Designing an antibody Fv against a Vibrionaceae helix-turn-helix transcriptional regulator

Target, a helix-turn-helix transcriptional regulator from Vibrionaceae: MMNTVGKKIEKLRNNAKLTKEALAKKIRVSPGAISKWELEISKPKAESAQKLAEYFKVTLSSLMTDGSNLKTQPQMVSIPYFKYISAAAGSG

Starting Fv, with heavy (H:) and light (L:) chains each numbered sequentially: VH: QVQLVQSGAEVKKPGASVKVSCKAFGYTFTGYVMHWVRQAPGQGLEWVGWISPRLGITKYAQKFQGRVTMTRDTSISTAYMELSRLRSDDTAVYYCARENDTGDQKYLDVWGQGTMVTVSS VL: DIQMTQSPSSVSASVGDRVTIACRASQDIWNNLNWYQQRPGKAPQLLIYAADNLQSGVPSRFSGSGSGTDFTLTINSLQPEDFATYYCQQQYIDPVTFGGGTKLEIK

In silico complex, binder last:
């Protein structure tokens, strides 16, 4: 079973305990569009894909690439000198 | 140029079936959902359902559930609508219409010329 | 299901007039409202999509407005070829539904 854009949208929506209509209201798209995305009839276009990624805090690429796993968006952290403290994290 | 061309008029008796074809020209047939909409003489537009030509997935209006079957043949870019157990109130012009979208808003941007189906007792 | 109510059901007007046609949805459909023109004996043709976007090739005398539940089609400077029936249609959620139509008659 492939981890399609449609299946990822359905999983994200169900994990958030949202109906299609509730998600549609949250991101200002139609429930009809969400239905067709989840049925894999269509994929979200750029604006709608960005709305989904921002709402669910996932990277756009992980959402929109069939077969990929969802990845959380990086959290903005304002920590001065963090690279001096986290030498292991700066190795990569 | 983008065009939808439908099969010719049909005259049927009650209880028969009819199968209307809709051939697509000038665009990638599998890239767009196809709708069927009918119009009884002197009446408004009534949605029958849609088919995804790529996947063969369908959705039908409740009143047609169990009597309508939508299919397609992607090798000849043609959609079909079959309506069974015909009644006189199925007399209508049947249209195919292509669904386009803005990413979330959808609309029927290209229509076939229509196929008159007459059901007479 | 979303009911679409058009008014008036018919209107008679002169060339050069400004005509407005109203469409009301039974629930909030945002901007998921389309307008179609159907000339006698012809298939419907898309005029306006997503409430206020003019389809390519449609004369600029046509315009759409509204959001939520209340929508309007406006024809400025009515022309003889505008004699037709006009339908609104929602595509917010299946089943797709149409208004009852407005027949525009030219005096």

All structures and binding effects here are computed rather than measured, so they may be mistaken.

Step 1. What does L:p.Tyr92Trp in CDR-L3 do to the starting design?

Result: A predicted loss. L:Tyr92 rests against target Ser30 and Pro31, and its backbone hydrogen-bonds to that of target Gly32. The tryptophan variant cannot be placed reliably, so its contacts are unknown, but the larger ring may fit this spot poorly. The starting design remains the current lead.

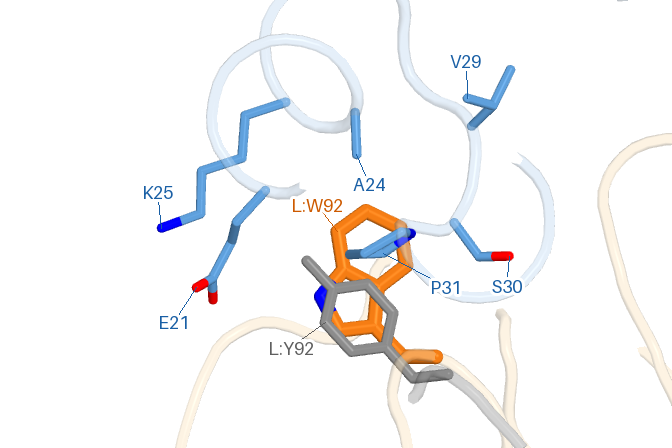
L:p.Tyr92Trp near target Ser30 and Pro31, with the old side chain gray, the new one orange and target residues blue. The close-ups each come from a single predicted structure, whose polar contacts are dashed; the description keeps to bonds found in a majority of the models.

Step 2. How does H:p.Ser52Val in CDR-H2 fare?

Result: It is strongly disfavored by the calculation and is dropped. The serine lies against target Ile41, and no dependable complex emerges with valine. Although valine is more hydrophobic, its branched side chain may need more room than this position offers.

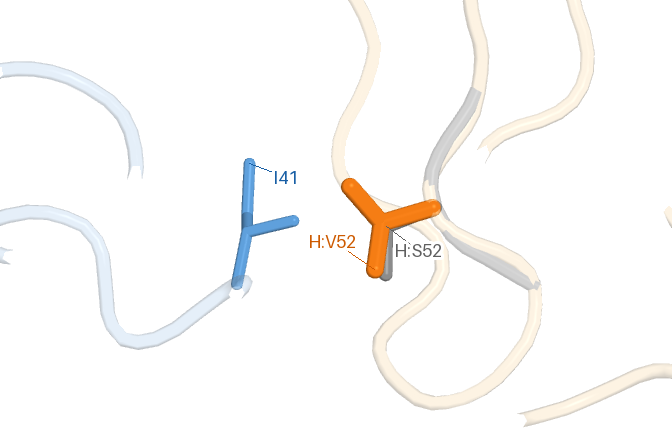
H:p.Ser52Val beside target Ile41, overlaid on the earlier design's pose.

Step 3. What follows from pairing H:p.Glu99Asp with H:p.Asp101Glu in CDR-H3?

Result: A large predicted loss, so neither is kept. H:Glu99 forms a salt bridge with target Lys36, and H:Asp101 forms one with target Lys45. The variant's contacts are uncertain. Both charges are preserved, which suggests that side-chain length matters, but the effects of the two mutations cannot be separated.

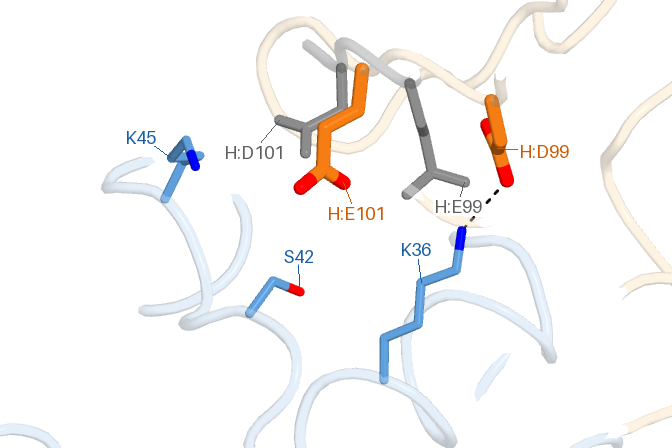
H:p.Glu99Asp and H:p.Asp101Glu with target Lys36, Ser42 and Lys45.

Step 4. Does H:p.Leu55Ile in CDR-H2 help or hurt?

Result: The calculation heavily disfavors it, and leucine stays. H:Leu55 makes a hydrophobic contact with target Ile41, whereas the variant has no trustworthy placement. Isoleucine is the same size but branches closer to the backbone, so shape probably counts here.

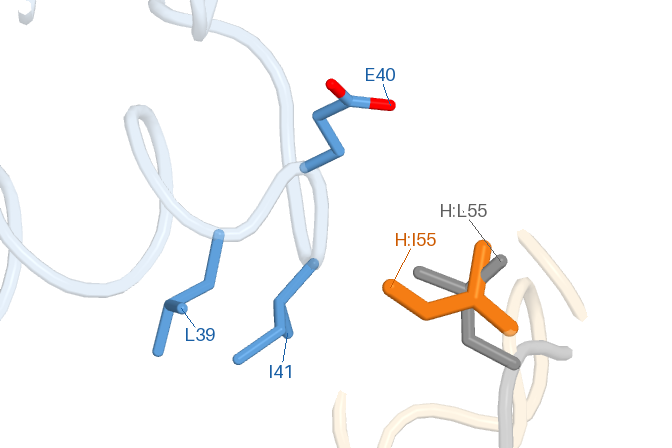
H:p.Leu55Ile with target Leu39, Glu40 and Ile41.

Step 5. What is the effect of H:p.Ile57Met, also in CDR-H2?

Result: The predicted loss is large, and the mutation is discarded. H:Ile57 only grazes target Leu39 and Ile41, and the methionine variant's arrangement is unresolved. Such light contacts do not explain so large an effect.

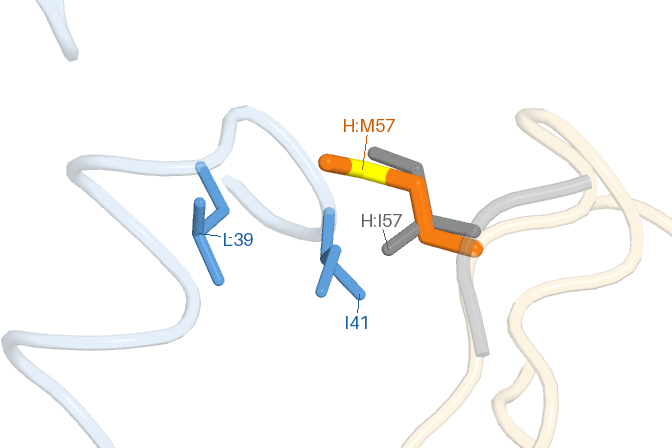
H:p.Ile57Met with target Leu39 and Ile41.

Step 6. How does H:p.Glu99Gln in CDR-H3 compare with the current lead?

Result: It is sharply disfavored, so glutamate is retained. Glutamine has nearly the same shape but lacks the charge needed for a salt bridge to target Lys36. The variant yields no reliable structure, yet this single mutation suggests that the charge pairing is important.

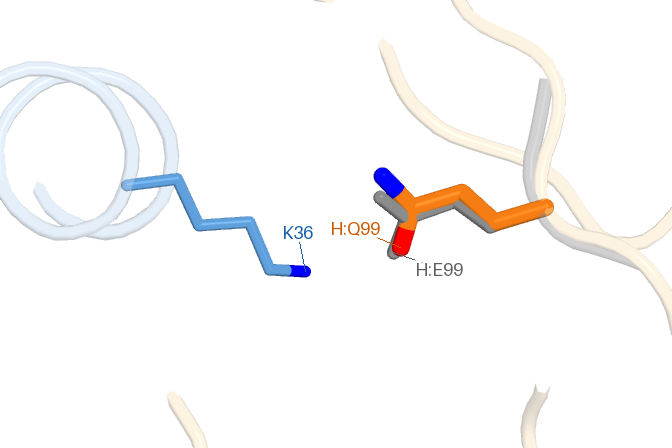
H:p.Glu99Gln beside target Lys36, overlaid on the earlier design's pose.

Step 7. What happens with H:p.Val33Ala in CDR-H1?

Result: A large predicted loss leaves the current lead unchanged. The valine makes only faint contact with target Lys36 and Ile41, and the alanine variant's contacts cannot be assigned. The interface offers little explanation, though valine might support neighboring binder residues.

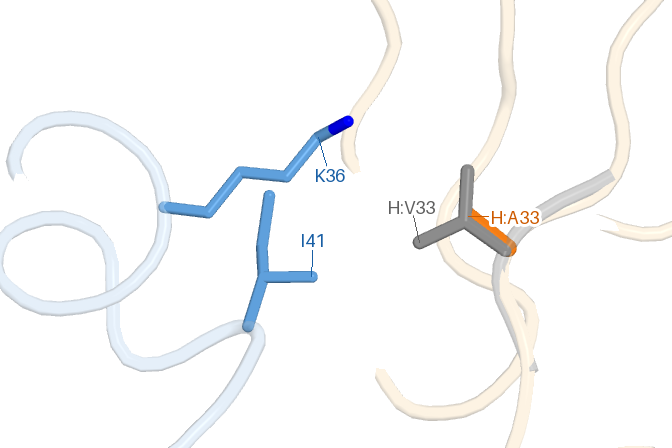
H:p.Val33Ala with target Lys36 and Ile41, overlaid on the earlier design's pose.

Step 8. How does the design respond to H:p.Asp104Phe in CDR-H3?

Result: The mutation is strongly disfavored and is set aside. H:Asp104 sits against target Val29, while the phenylalanine variant has no dependable binding geometry. A bulky, nonpolar ring may be a poor substitute for a small acid facing this lysine-rich surface.

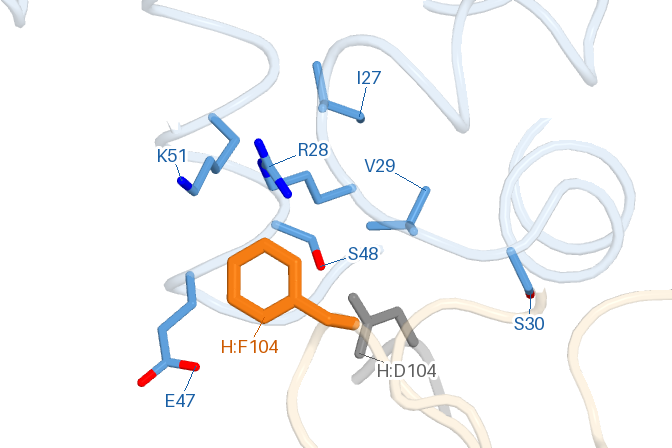
H:p.Asp104Phe with target residues including Arg28, Val29, Ser48 and Lys51.

Step 9. What comes of H:p.Leu55Tyr in CDR-H2?

Result: It brings a large predicted loss and is not kept. Leucine's contact with target Ile41 gives way to an uncertain complex. Together with step 4, this suggests that the site prefers leucine's particular shape to either different branching or an aromatic ring.

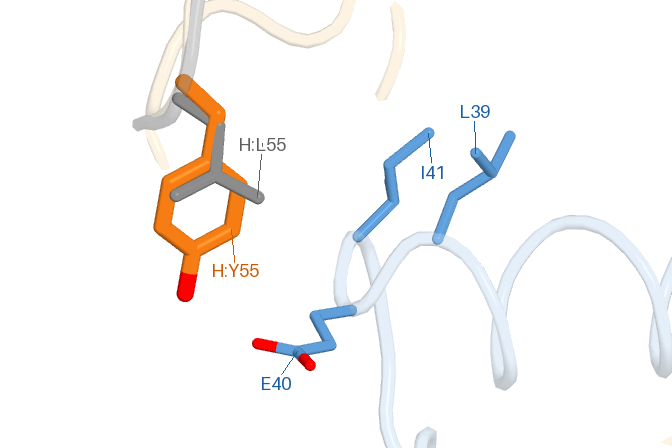
H:p.Leu55Tyr with target Leu39, Glu40 and Ile41.

Step 10. How does L:p.Ile93Asn in CDR-L3 fare?

Result: A predicted gain, and this variant becomes the current lead. Both isoleucine and asparagine lie against target Pro31, so the contacts do not account for the difference. A smaller, polar side chain may better suit the loop's conformation or its exposure to water.

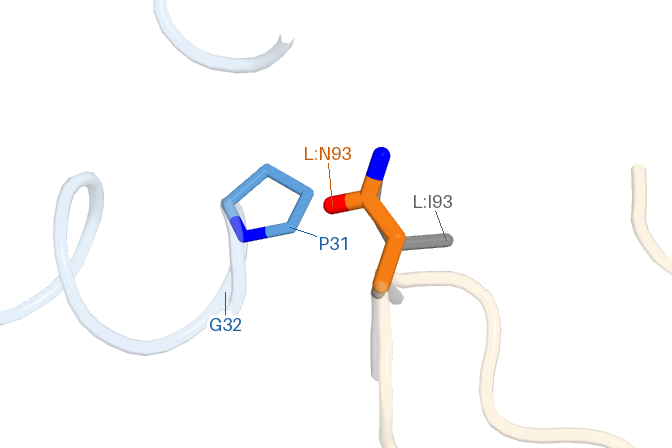
L:p.Ile93Asn with target Pro31 and Gly32.

Step 11. What does H:p.Thr102Asp in CDR-H3 do to the current lead?

Result: It is favored by the calculation and is carried forward with L:Asn93. The threonine just brushes target Lys45, and the aspartate has no consistent contact with the target. Nearby, however, H:Asp104 leaves target Val29, settles against target Trp37, and hydrogen-bonds to that residue and to the backbone of target Lys45. The benefit may therefore be indirect, arising from a shift in the loop.

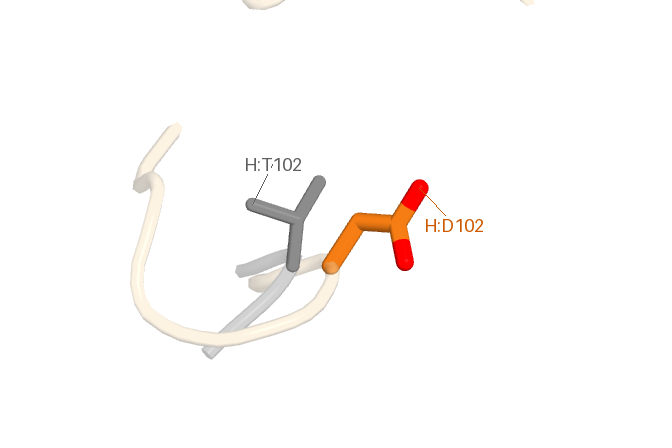
H:p.Thr102Asp, with no target residue near enough to be drawn.

Step 12. Does L:p.Tyr92Lys in CDR-L3 help or hurt?

Result: The calculation disfavors it by a wide margin, and tyrosine stays. L:Tyr92 still meets target Ser30 and Pro31 and keeps its backbone hydrogen bond to target Gly32, but the lysine variant cannot be positioned with confidence. Aromatic rings often stack well on proline, which may be why the predicted loss is milder with tryptophan than with flexible, charged lysine.

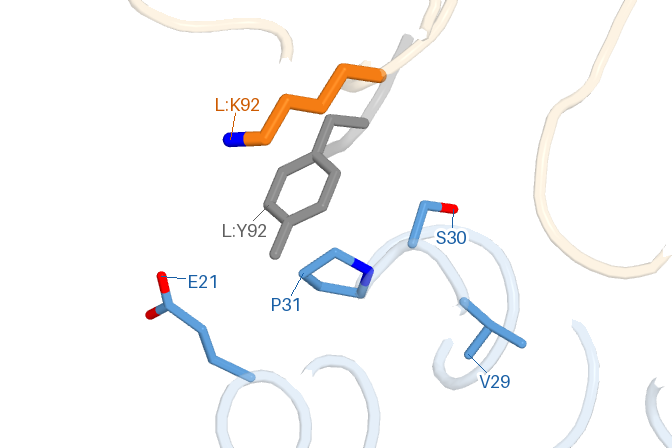
L:p.Tyr92Lys with target Glu21, Val29, Ser30 and Pro31.

Step 13. What happens when H:p.Leu55Gly in CDR-H2 accompanies L:p.Tyr92Lys?

Result: The pair gives a large predicted loss and is dropped. It removes both the leucine that meets target Ile41 and the ring beside target Ser30 and Pro31, leaving no reliable model of the complex. Since the lysine mutation is strongly disfavored alone, glycine's own effect is unknown.

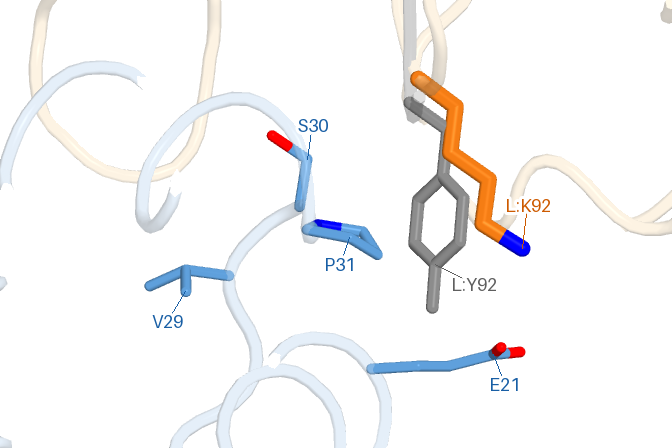
L:p.Tyr92Lys in the double variant, with target Val29, Ser30 and Pro31.

Step 14. What is the effect of combining H:p.Asp104Leu in CDR-H3 with L:p.Asn93Leu in CDR-L3?

Result: The combination is heavily disfavored, and the current lead stands. In that lead, H:Asp104 contacts target Trp37 and Lys45 and hydrogen-bonds to target Trp37, Ser48 and the Lys45 backbone, while L:Asn93 touches target Pro31. The new contacts are uncertain. Leucine's side chain cannot form hydrogen bonds, a plausible cost at H:104, but neither mutation is tested alone.

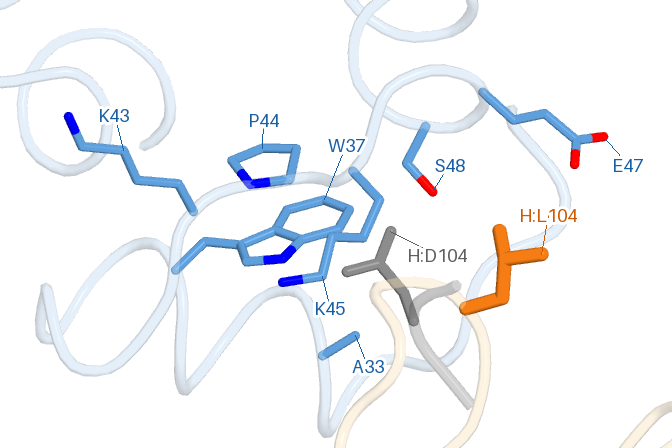
H:p.Asp104Leu with target Trp37, Lys45 and Ser48, overlaid on the earlier design's pose.

Step 15. How do H:p.Gly103Tyr and H:p.Lys106Tyr fare together in CDR-H3?

Result: They give a predicted gain, and both join the current lead. H:Tyr103, like the glycine before it, only skims target Lys45. H:Lys106 has by now just a marginal contact with target Ser42, whereas H:Tyr106 lies against target Ala33 and Lys36 on the helix. Meanwhile, H:Val33 and H:Trp50 lose their packing against target Lys36. The new aromatic contact and the removal of a positive charge near target lysines may outweigh those losses, although neither mutation can be credited separately.

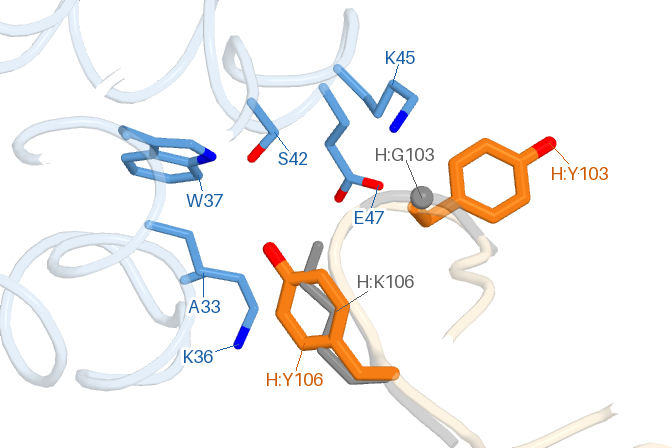
H:p.Gly103Tyr and H:p.Lys106Tyr with target residues including Ala33, Lys36, Ser42 and Lys45.

The best design overall carries L:p.Ile93Asn, H:p.Thr102Asp, H:p.Gly103Tyr and H:p.Lys106Tyr. It shows a large predicted gain over the start, and its interface is modelled with confidence.

Final design: VH: QVQLVQSGAEVKKPGASVKVSCKAFGYTFTGYVMHWVRQAPGQGLEWVGWISPRLGITKYAQKFQGRVTMTRDTSISTAYMELSRLRSDDTAVYYCARENDDYDQYYLDVWGQGTMVTVSS VL: DIQMTQSPSSVSASVGDRVTIACRASQDIWNNLNWYQQRPGKAPQLLIYAADNLQSGVPSRFSGSGSGTDFTLTINSLQPEDFATYYCQQQYNDPVTFGGGTKLEIK

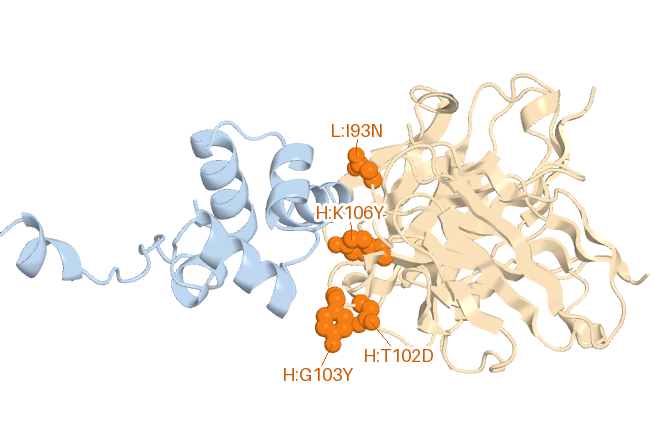
The whole final complex, with the target pale blue, the binder pale orange and side chains that differ from the start as orange spheres.

Against this target, the predictions favor an acidic CDR-H3. H:Glu99 pairs with target Lys36 and H:Asp101 with target Lys45, while H:Asp104 rests against target Trp37 and hydrogen-bonds to target Ser48 and the Lys45 backbone. H:Asp102 appears to help indirectly. Tyrosines at H:103 and H:106 are favored as a pair, with the latter covering target Ala33 and Lys36.

Around target Ile41, the predictions favor keeping CDR-H2 as it is. H:Trp50, small H:Ser52 and H:Leu55 surround that side chain, H:Arg54 hydrogen-bonds to the backbone of target Glu40 and Ile41, and H:Ile57 meets target Leu39. Target Pro31 is best served by aromatic L:Tyr92 and small, polar L:Asn93, with L:Trp30 lying against target Arg28 and Val29.

The calculations argue against neutralizing H:Glu99, swapping the lengths of the two salt-bridging acids together, or putting a large hydrophobic residue at H:104. They also disfavor tryptophan or lysine at L:92, a ring at H:55, and even the modest shape changes tried at H:33, H:52, H:55 and H:57.